Mutating a minibinder against a fluoroquinolone export protein

The target is the fluoroquinolones export ATP-binding protein from Bacillales: MLEVRQLTKIYNEQNKVENISFSVQPGQCLALCGGNGAGKSTIIKMLIGQLTPTKGDICVNGKQVKKDEKKWFSFMPDHLQFPPLLTGYEVLSLFGRWQGATAERVEQCLQLVGLTNDQHKQVKTYSKGMQQRLAFAQALLADAPLLILDEPTNGLDPYWVWEFKRLIQIEKEKGKAILFSTHMLSIVEEIADAVAFIHQGQMLVYDSVPTLCQDGRSLESIFFAQLSKHMAY

The starting binder has 76 residues: SKKEELKKHMRELLRIISKQMGIDLFDDDDDDDVDDTADNEKEFKDKFNSLTKDASDDDKKFYEKIYKKILKDMNN

Backbone model:
Amino acid sequence: MLEVRQLTKIYNEQNKVENISFSVQPGQCLALCGGNGAGKSTIIKMLIGQLTPTKGDICVNGKQVKKDEKKWFSFMPDHLQFPPLLTGYEVLSLFGRWQGATAERVEQCLQLVGLTNDQHKQVKTYSKGMQQRLAFAQALLADAPLLILDEPTNGLDPYWVWEFKRLIQIEKEKGKAILFSTHMLSIVEEIADAVAFIHQGQMLVYDSVPTLCQDGRSLESIFFAQLSKHMAY
Amino acid sequence: SKKEELKKHMRELLRIISKQMGIDLFDDDDDDDVDDTADNEKEFKDKFNSLTKDASDDDKKFYEKIYKKILKDMNN
Repeated sequence: MLEVRQLTKIYNEQNKVENISFSVQPGQCLALCGGNGAGKSTIIKMLIGQLTPTKGDICVNGKQVKKDEKKWFSFMPDHLQFPPLLTGYEVLSLFGRWQGATAERVEQCLQLVGLTNDQHKQVKTYSKGMQQRLAFAQALLADAPLLILDEPTNGLDPYWVWEFKRLIQIEKEKGKAILFSTHMLSIVEEIADAVAFIHQGQMLVYDSVPTLCQDGRSLESIFFAQLSKHMAY
Repeated sequence: SKKEELKKHMRELLRIISKQMGIDLFDDDDDDDVDDTADNEKEFKDKFNSLTKDASDDDKKFYEKIYKKILKDMNN
């Protein structure tokens, strides 16, 4: 499981992320939700070791994560582009061989994301949605206990959003912990077990989706109320 | 340009995979806007080779094939 305690990154007075605390249990899906520029990418970069926190702790299975340790996660970045002259199969085989995945695992991941029939076509011929599917397949290869997905449904058609929901459920049933970012509240309501609402580098809401919505209010209503309180001062 | 965007994306790809493998190829807090445009091809080669240095003979042949395709794309 993932535990994040008082995670903080300070670039300057106007550009900071402060006191972010949350956990993701095995079989749980947490959404980091907020507008562009709210701090979601900064949080994810600290989790994957691309940014050093100013302070706070990141622990996995009760052990604090050290720099240069073999990573316990798989990551799907926003806007991952692959070499256009490689085929989808070649891309996934490259990532697979780097990470010790079998050829069978590569083929399984292509099938899971619906690219089996396109795997020998060059990526330059792939639609934006097909490239997103390939990026998700890349993240599935290592079968890591934690999936970190940055805007995984951004710019995708409704069919892929529906397939993404199904694939997340499959990974949850394997006992994986899942963290994804989104700016879309409808995606949170459909997919996530819990949500952390981030605004201007601060966590304004952190709770399970059923608890937040127990009175019939939508997440949109709840988050607008929180934003209104925050902005009134 | 398209060539500079491709080189930037290839560097980001190596950064992601190195983090997943637990290999330290890039500095933390590195500012991607300060890419070395004068010798990005050498940087890419060095980092790619670092990821593959313990590869089996079969994997080495595969990596060489893939590397040549990536270079052709970067120089086109």

The site centres on the target's hydrophobic L94, F95 and W98, bordered by charged E90 and R97, polar Q99 and Q138, a strand carrying F75, and loop residues from P77 to L86. The binder meets it mainly with helices 1 and 3. All structures and outcomes here are computed predictions, so real binding may differ. Each variant is compared with the parent sequence, the best design up to that point, and mutated positions always belong to the binder.

The first variant combines Q20->D, D59->L and Y63->L. On helix 1, Q20 hydrogen-bonds to the target's F75 backbone, Q99 and Q138. On helix 3, D59 pairs with target R97, and Y63 lies against target L94, R97 and W98. The combination is predicted to be very harmful. No reliable binding arrangement emerges, possibly because both helices lose polar anchors.

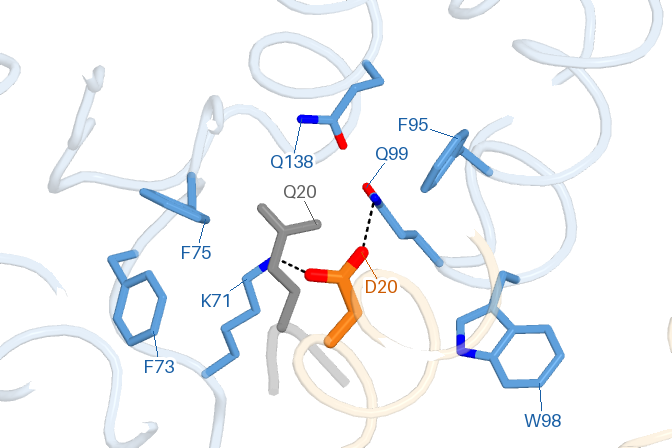
Q20->D near target F75, Q99 and Q138, with the old side chain gray, the new orange and the target blue. The close-ups each come from a single predicted structure, whose polar contacts are dashed; the discussion ignores those that don't recur across predictions.

Next come I16->V, Q20->H and Y63->R, altering two of the same positions and an isoleucine that touches target F75 and P77. These too are predicted to be very harmful, leaving the binder's placement uncertain. Histidine may not reproduce glutamine's hydrogen bonds, and arginine may repel target R97.

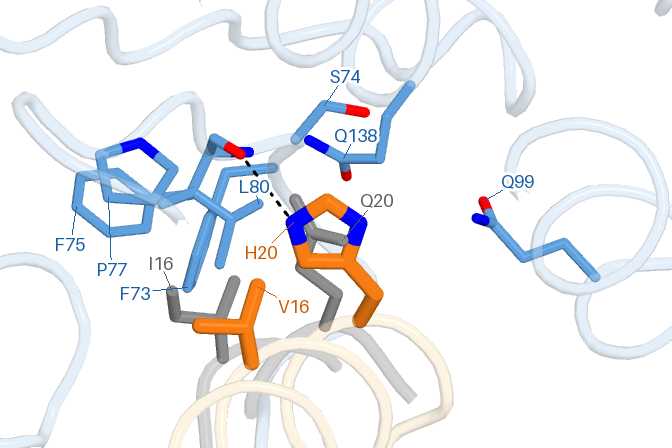
Q20->H and I16->V near target F75, P77 and Q138.

E12->H and M21->Y replace helix 1 residues that graze target Q50 and rest on target W98, respectively. The pair is predicted to be harmful. H12 finds no stable partner, Y21 meets target Q99, and the binder shifts, separating its I16 from target P77. The rigid ring may fit less easily than flexible methionine.

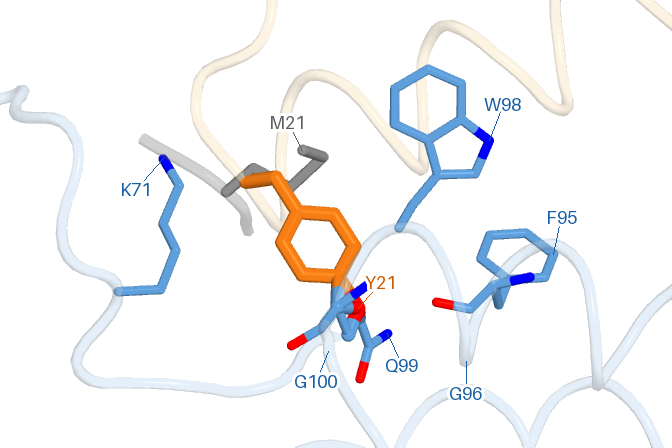
M21->Y beside target W98 and Q99.

E12->Q, L13->I and D30->E alter that grazing glutamate, a leucine against target F95 and W98, and a loop residue with no lasting contact. This variant is predicted to be helpful and becomes the parent sequence. I13 keeps both aromatic partners and adds target F82, while Q12 brushes target H79 and E30 stays free. Binder D58 gains a salt bridge to target R97, though binder Q20 loses its bond to target Q138. Isoleucine's branching may suit the aromatic cluster, but its contribution is not isolated.

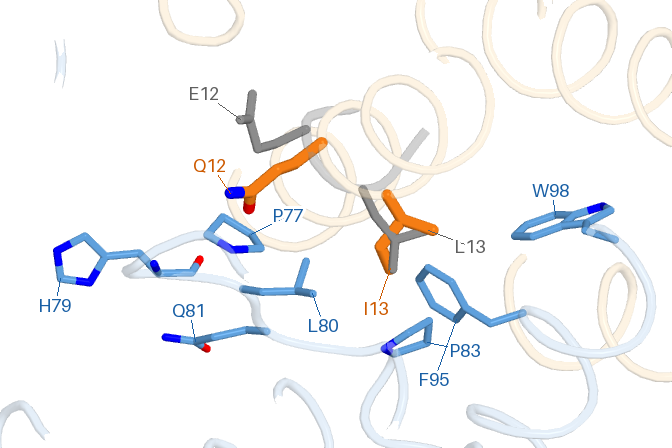
L13->I and E12->Q near target H79, F95 and W98.

Q12->Y and K65->H change the light contact with target H79 and a helix 3 salt bridge to target E90. They are predicted to be harmless but bring no gain, so neither is kept. Y12 lies against target P77 and L80, and H65 hydrogen-bonds to target E90. Added packing may offset the lost charge pair.

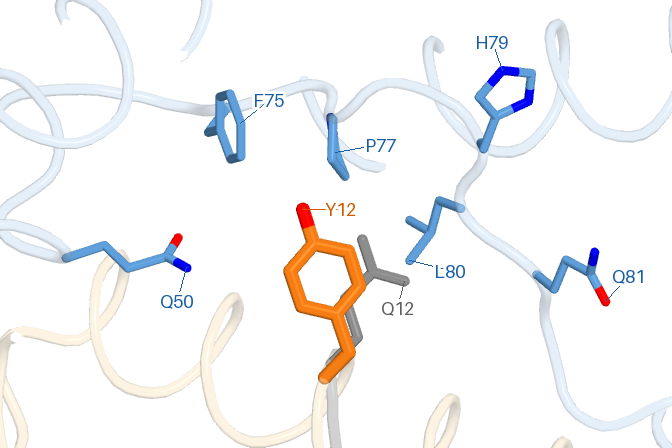
Q12->Y near target P77, H79 and L80.

H9->Q and L14->F modify helix 1 where it meets target Q81 and W98, respectively. Together they are predicted to be helpful, and both enter the parent sequence. Q9 adds a hydrogen bond to target Q81, F14 sets an aromatic ring against target W98, and binder Q20 regains its bond to target Q138. Any of these could contribute.

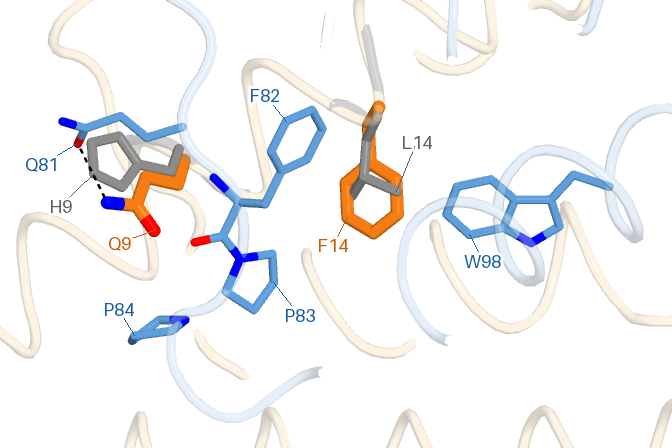
H9->Q and L14->F with target Q81 and W98.

Another variant carries M21->L, D27->E and Y63->A. M21 touches target W98 and Q99, loop residue D27 has no steady partner, and Y63 covers target L94, R97 and W98 while hydrogen-bonding to the backbone there. The result is predicted to be harmful. L21 and A63 each retain only target W98, and E27 remains unengaged. Losing tyrosine's broad surface and hydroxyl is a plausible cause.

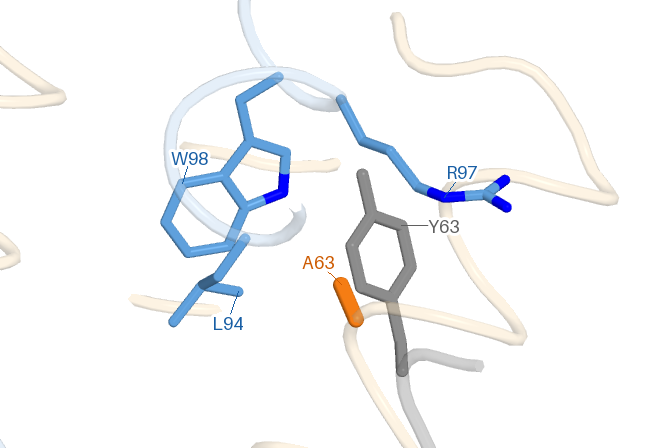
Y63->A opposite target L94, R97 and W98.

I13->V and I66->S shorten two isoleucines, the first among target F82, P83, F95 and W98, the second against target L86, E90 and L94. This is predicted to be very harmful, and no dependable complex forms in the model. Stripping hydrophobic surface from helices 1 and 3 together probably leaves too little packing.

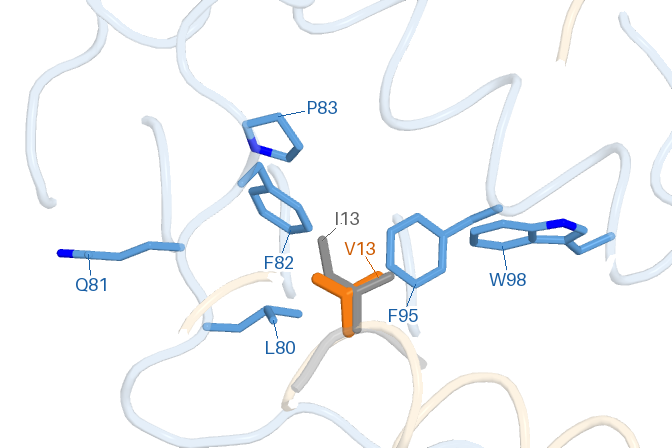
I13->V among target F82, P83, F95 and W98.

I16->T, I17->A and I70->V also shorten isoleucines. I16 touches target P77 and L80, I17 meets target F95, W98 and Q99, and I70 meets target P83 and L86. The trio is predicted to be helpful and is carried forward. T16 keeps target P77, A17 keeps target F95 and W98, and V70 keeps target P83. Binder D29 gains backbone hydrogen bonds with target Q50 and T52, although some hydrogen bonds disappear elsewhere, including that from binder Q20 to target Q99. Smaller side chains may let the binder settle better, but the contacts do not establish why.

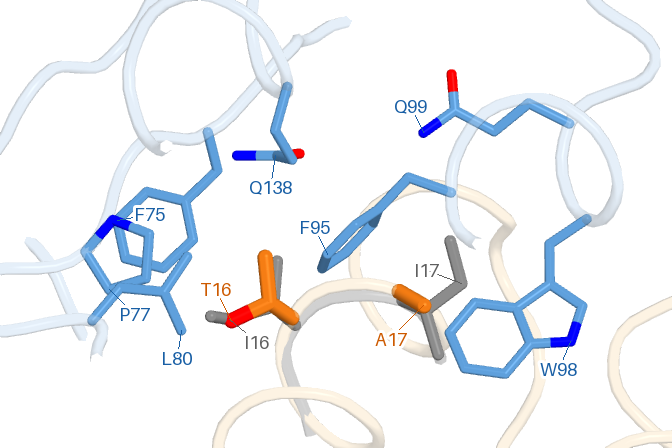
I16->T and I17->A near target P77, F95 and W98.

R15->F and D32->P both concern target Q50, which R15 touches from helix 1 and D32 hydrogen-bonds from the loop. These mutations are predicted to be harmful. F15 reaches target I48 as well as Q50, but P32 only skims the latter, and binder F48 loses a backbone hydrogen bond to target W98. Proline may cost both a polar contact and useful loop flexibility.

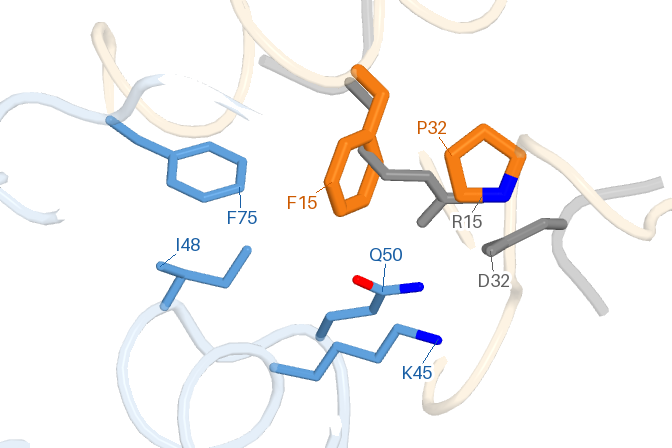
R15->F and D32->P near target I48 and Q50.

Q20->G and I66->L follow. Q20 now lies against target S74 and F75, bonding to the F75 backbone and Q138, while I66 touches target L86 and E90. The change is predicted to be very harmful, with no trustworthy placement. Glycine removes the bonding side chain and tends to weaken helices, though leucine's different shape may also matter.

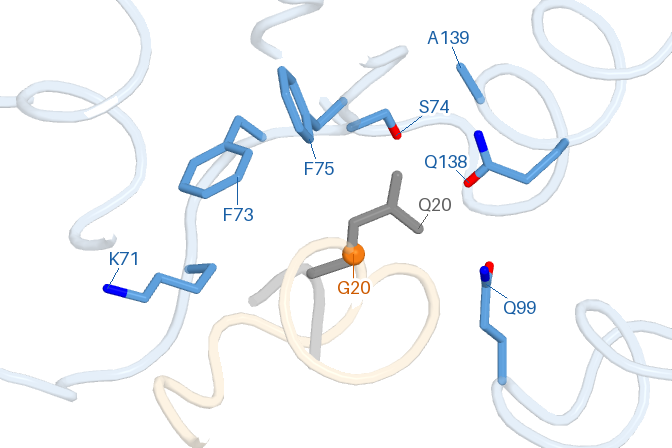
Q20->G, laid onto the parent's pose, near target S74, F75 and Q138.

Q9->F, R15->L and F62->A replace the partners of target Q81 and Q50, plus a helix 3 ring spanning target E90, S93, L94 and R97. Collectively they are predicted to be very harmful. The new contacts cannot be read reliably, but the variant may remove useful packing while putting oily groups beside polar ones.

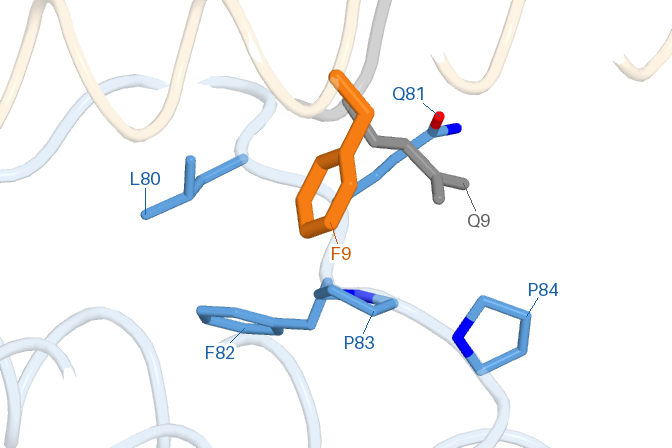
Q9->F beside target Q81, F82 and P83.

With Q20->Y, D28->N and D58->A, the affected residues are the glutamine at target F75 and Q138, a loop aspartate skimming target G49, Q50 and T52, and a salt-bridge partner of target R97. This set is predicted to be very harmful, and the binder finds no convincing position. Tyrosine may fit the glutamine's niche poorly, with the lost charge pair adding to the cost.

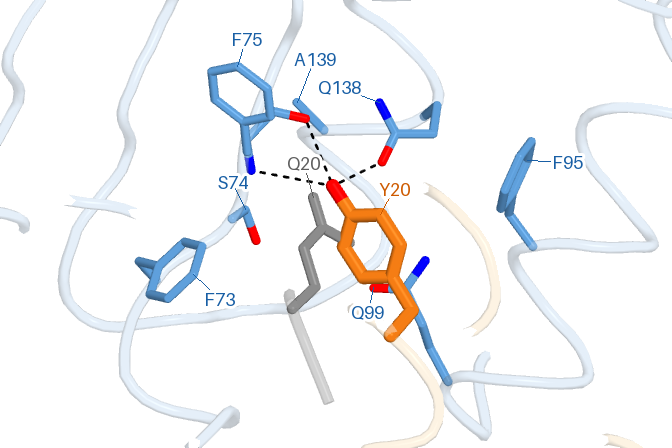
Q20->Y near target F75, Q99 and Q138.

T52->N and D54->N sit in the loop before helix 3, where binder T52 grazes target R97 and W98 and binder D54 makes no sustained contact. The substitutions are predicted to be harmful. N52 hydrogen-bonds to target W98, but binder F48 loses its own bond there. Binder Q20 trades its bond to target Q138 for one to the target's F73 backbone, so the new bonds may displace better ones.

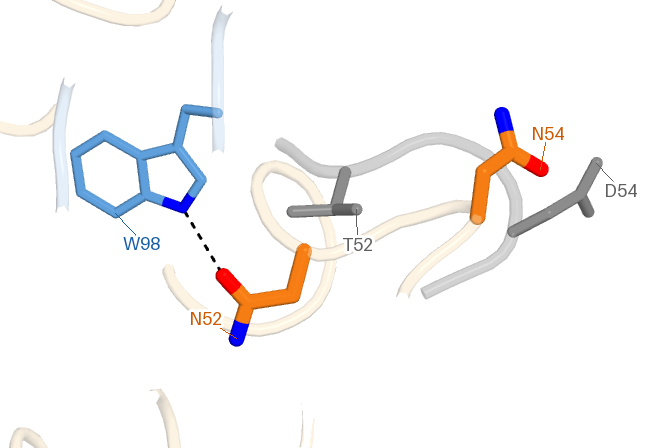
T52->N and D54->N with target W98, the old binder laid onto the new pose.

Q20->E, L51->M and T52->I alter the glutamine bonded to target F75 and Q138, a helix 2 leucine on target W98, and the adjoining loop threonine. The variant is predicted to be very harmful and yields no credible complex. Glutamate matches glutamine's size but cannot donate its side-chain hydrogen bonds, a likely problem here.

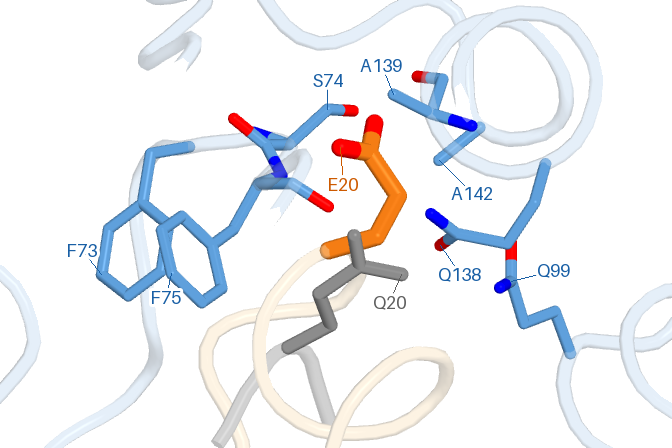
Q20->E, laid onto the parent's pose, near target F75, Q99 and Q138.

The best design carries H9->Q, E12->Q, L13->I, L14->F, I16->T, I17->A, D30->E and I70->V. It has a confidently modelled interface and is predicted to be far better than the start.

Its sequence is: SKKEELKKQMRQIFRTASKQMGIDLFDDDEDDDVDDTADNEKEFKDKFNSLTKDASDDDKKFYEKIYKKVLKDMNN

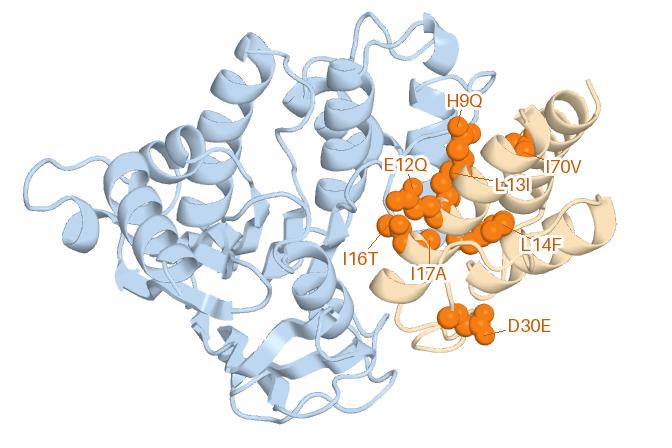
The final complex, with the target pale blue, the binder pale orange and mutated side chains as orange spheres.

The predictions favor a binder that surrounds target L94, F95 and W98 with hydrophobic side chains: I13, F14 and M21 on helix 1, F48 and L51 on helix 2, and F62 and Y63 on helix 3, with I66 alongside on target L86. Bulk is not needed everywhere, since the smaller T16, A17 and V70 are favored as a group. At the rim, binder D58 and D59 complement target R97, and binder K65 and K69 complement target E90.

The most consistent predicted preference is for glutamine at binder position 20, bonded to the target's F75 backbone and Q138. Every variant replacing it fares far worse, although each also carries other mutations. With the same caution, the predictions argue against shrinking binder I13, F62 or Y63, replacing M21 or I66, or gaining a peripheral contact at the expense of established hydrogen bonds.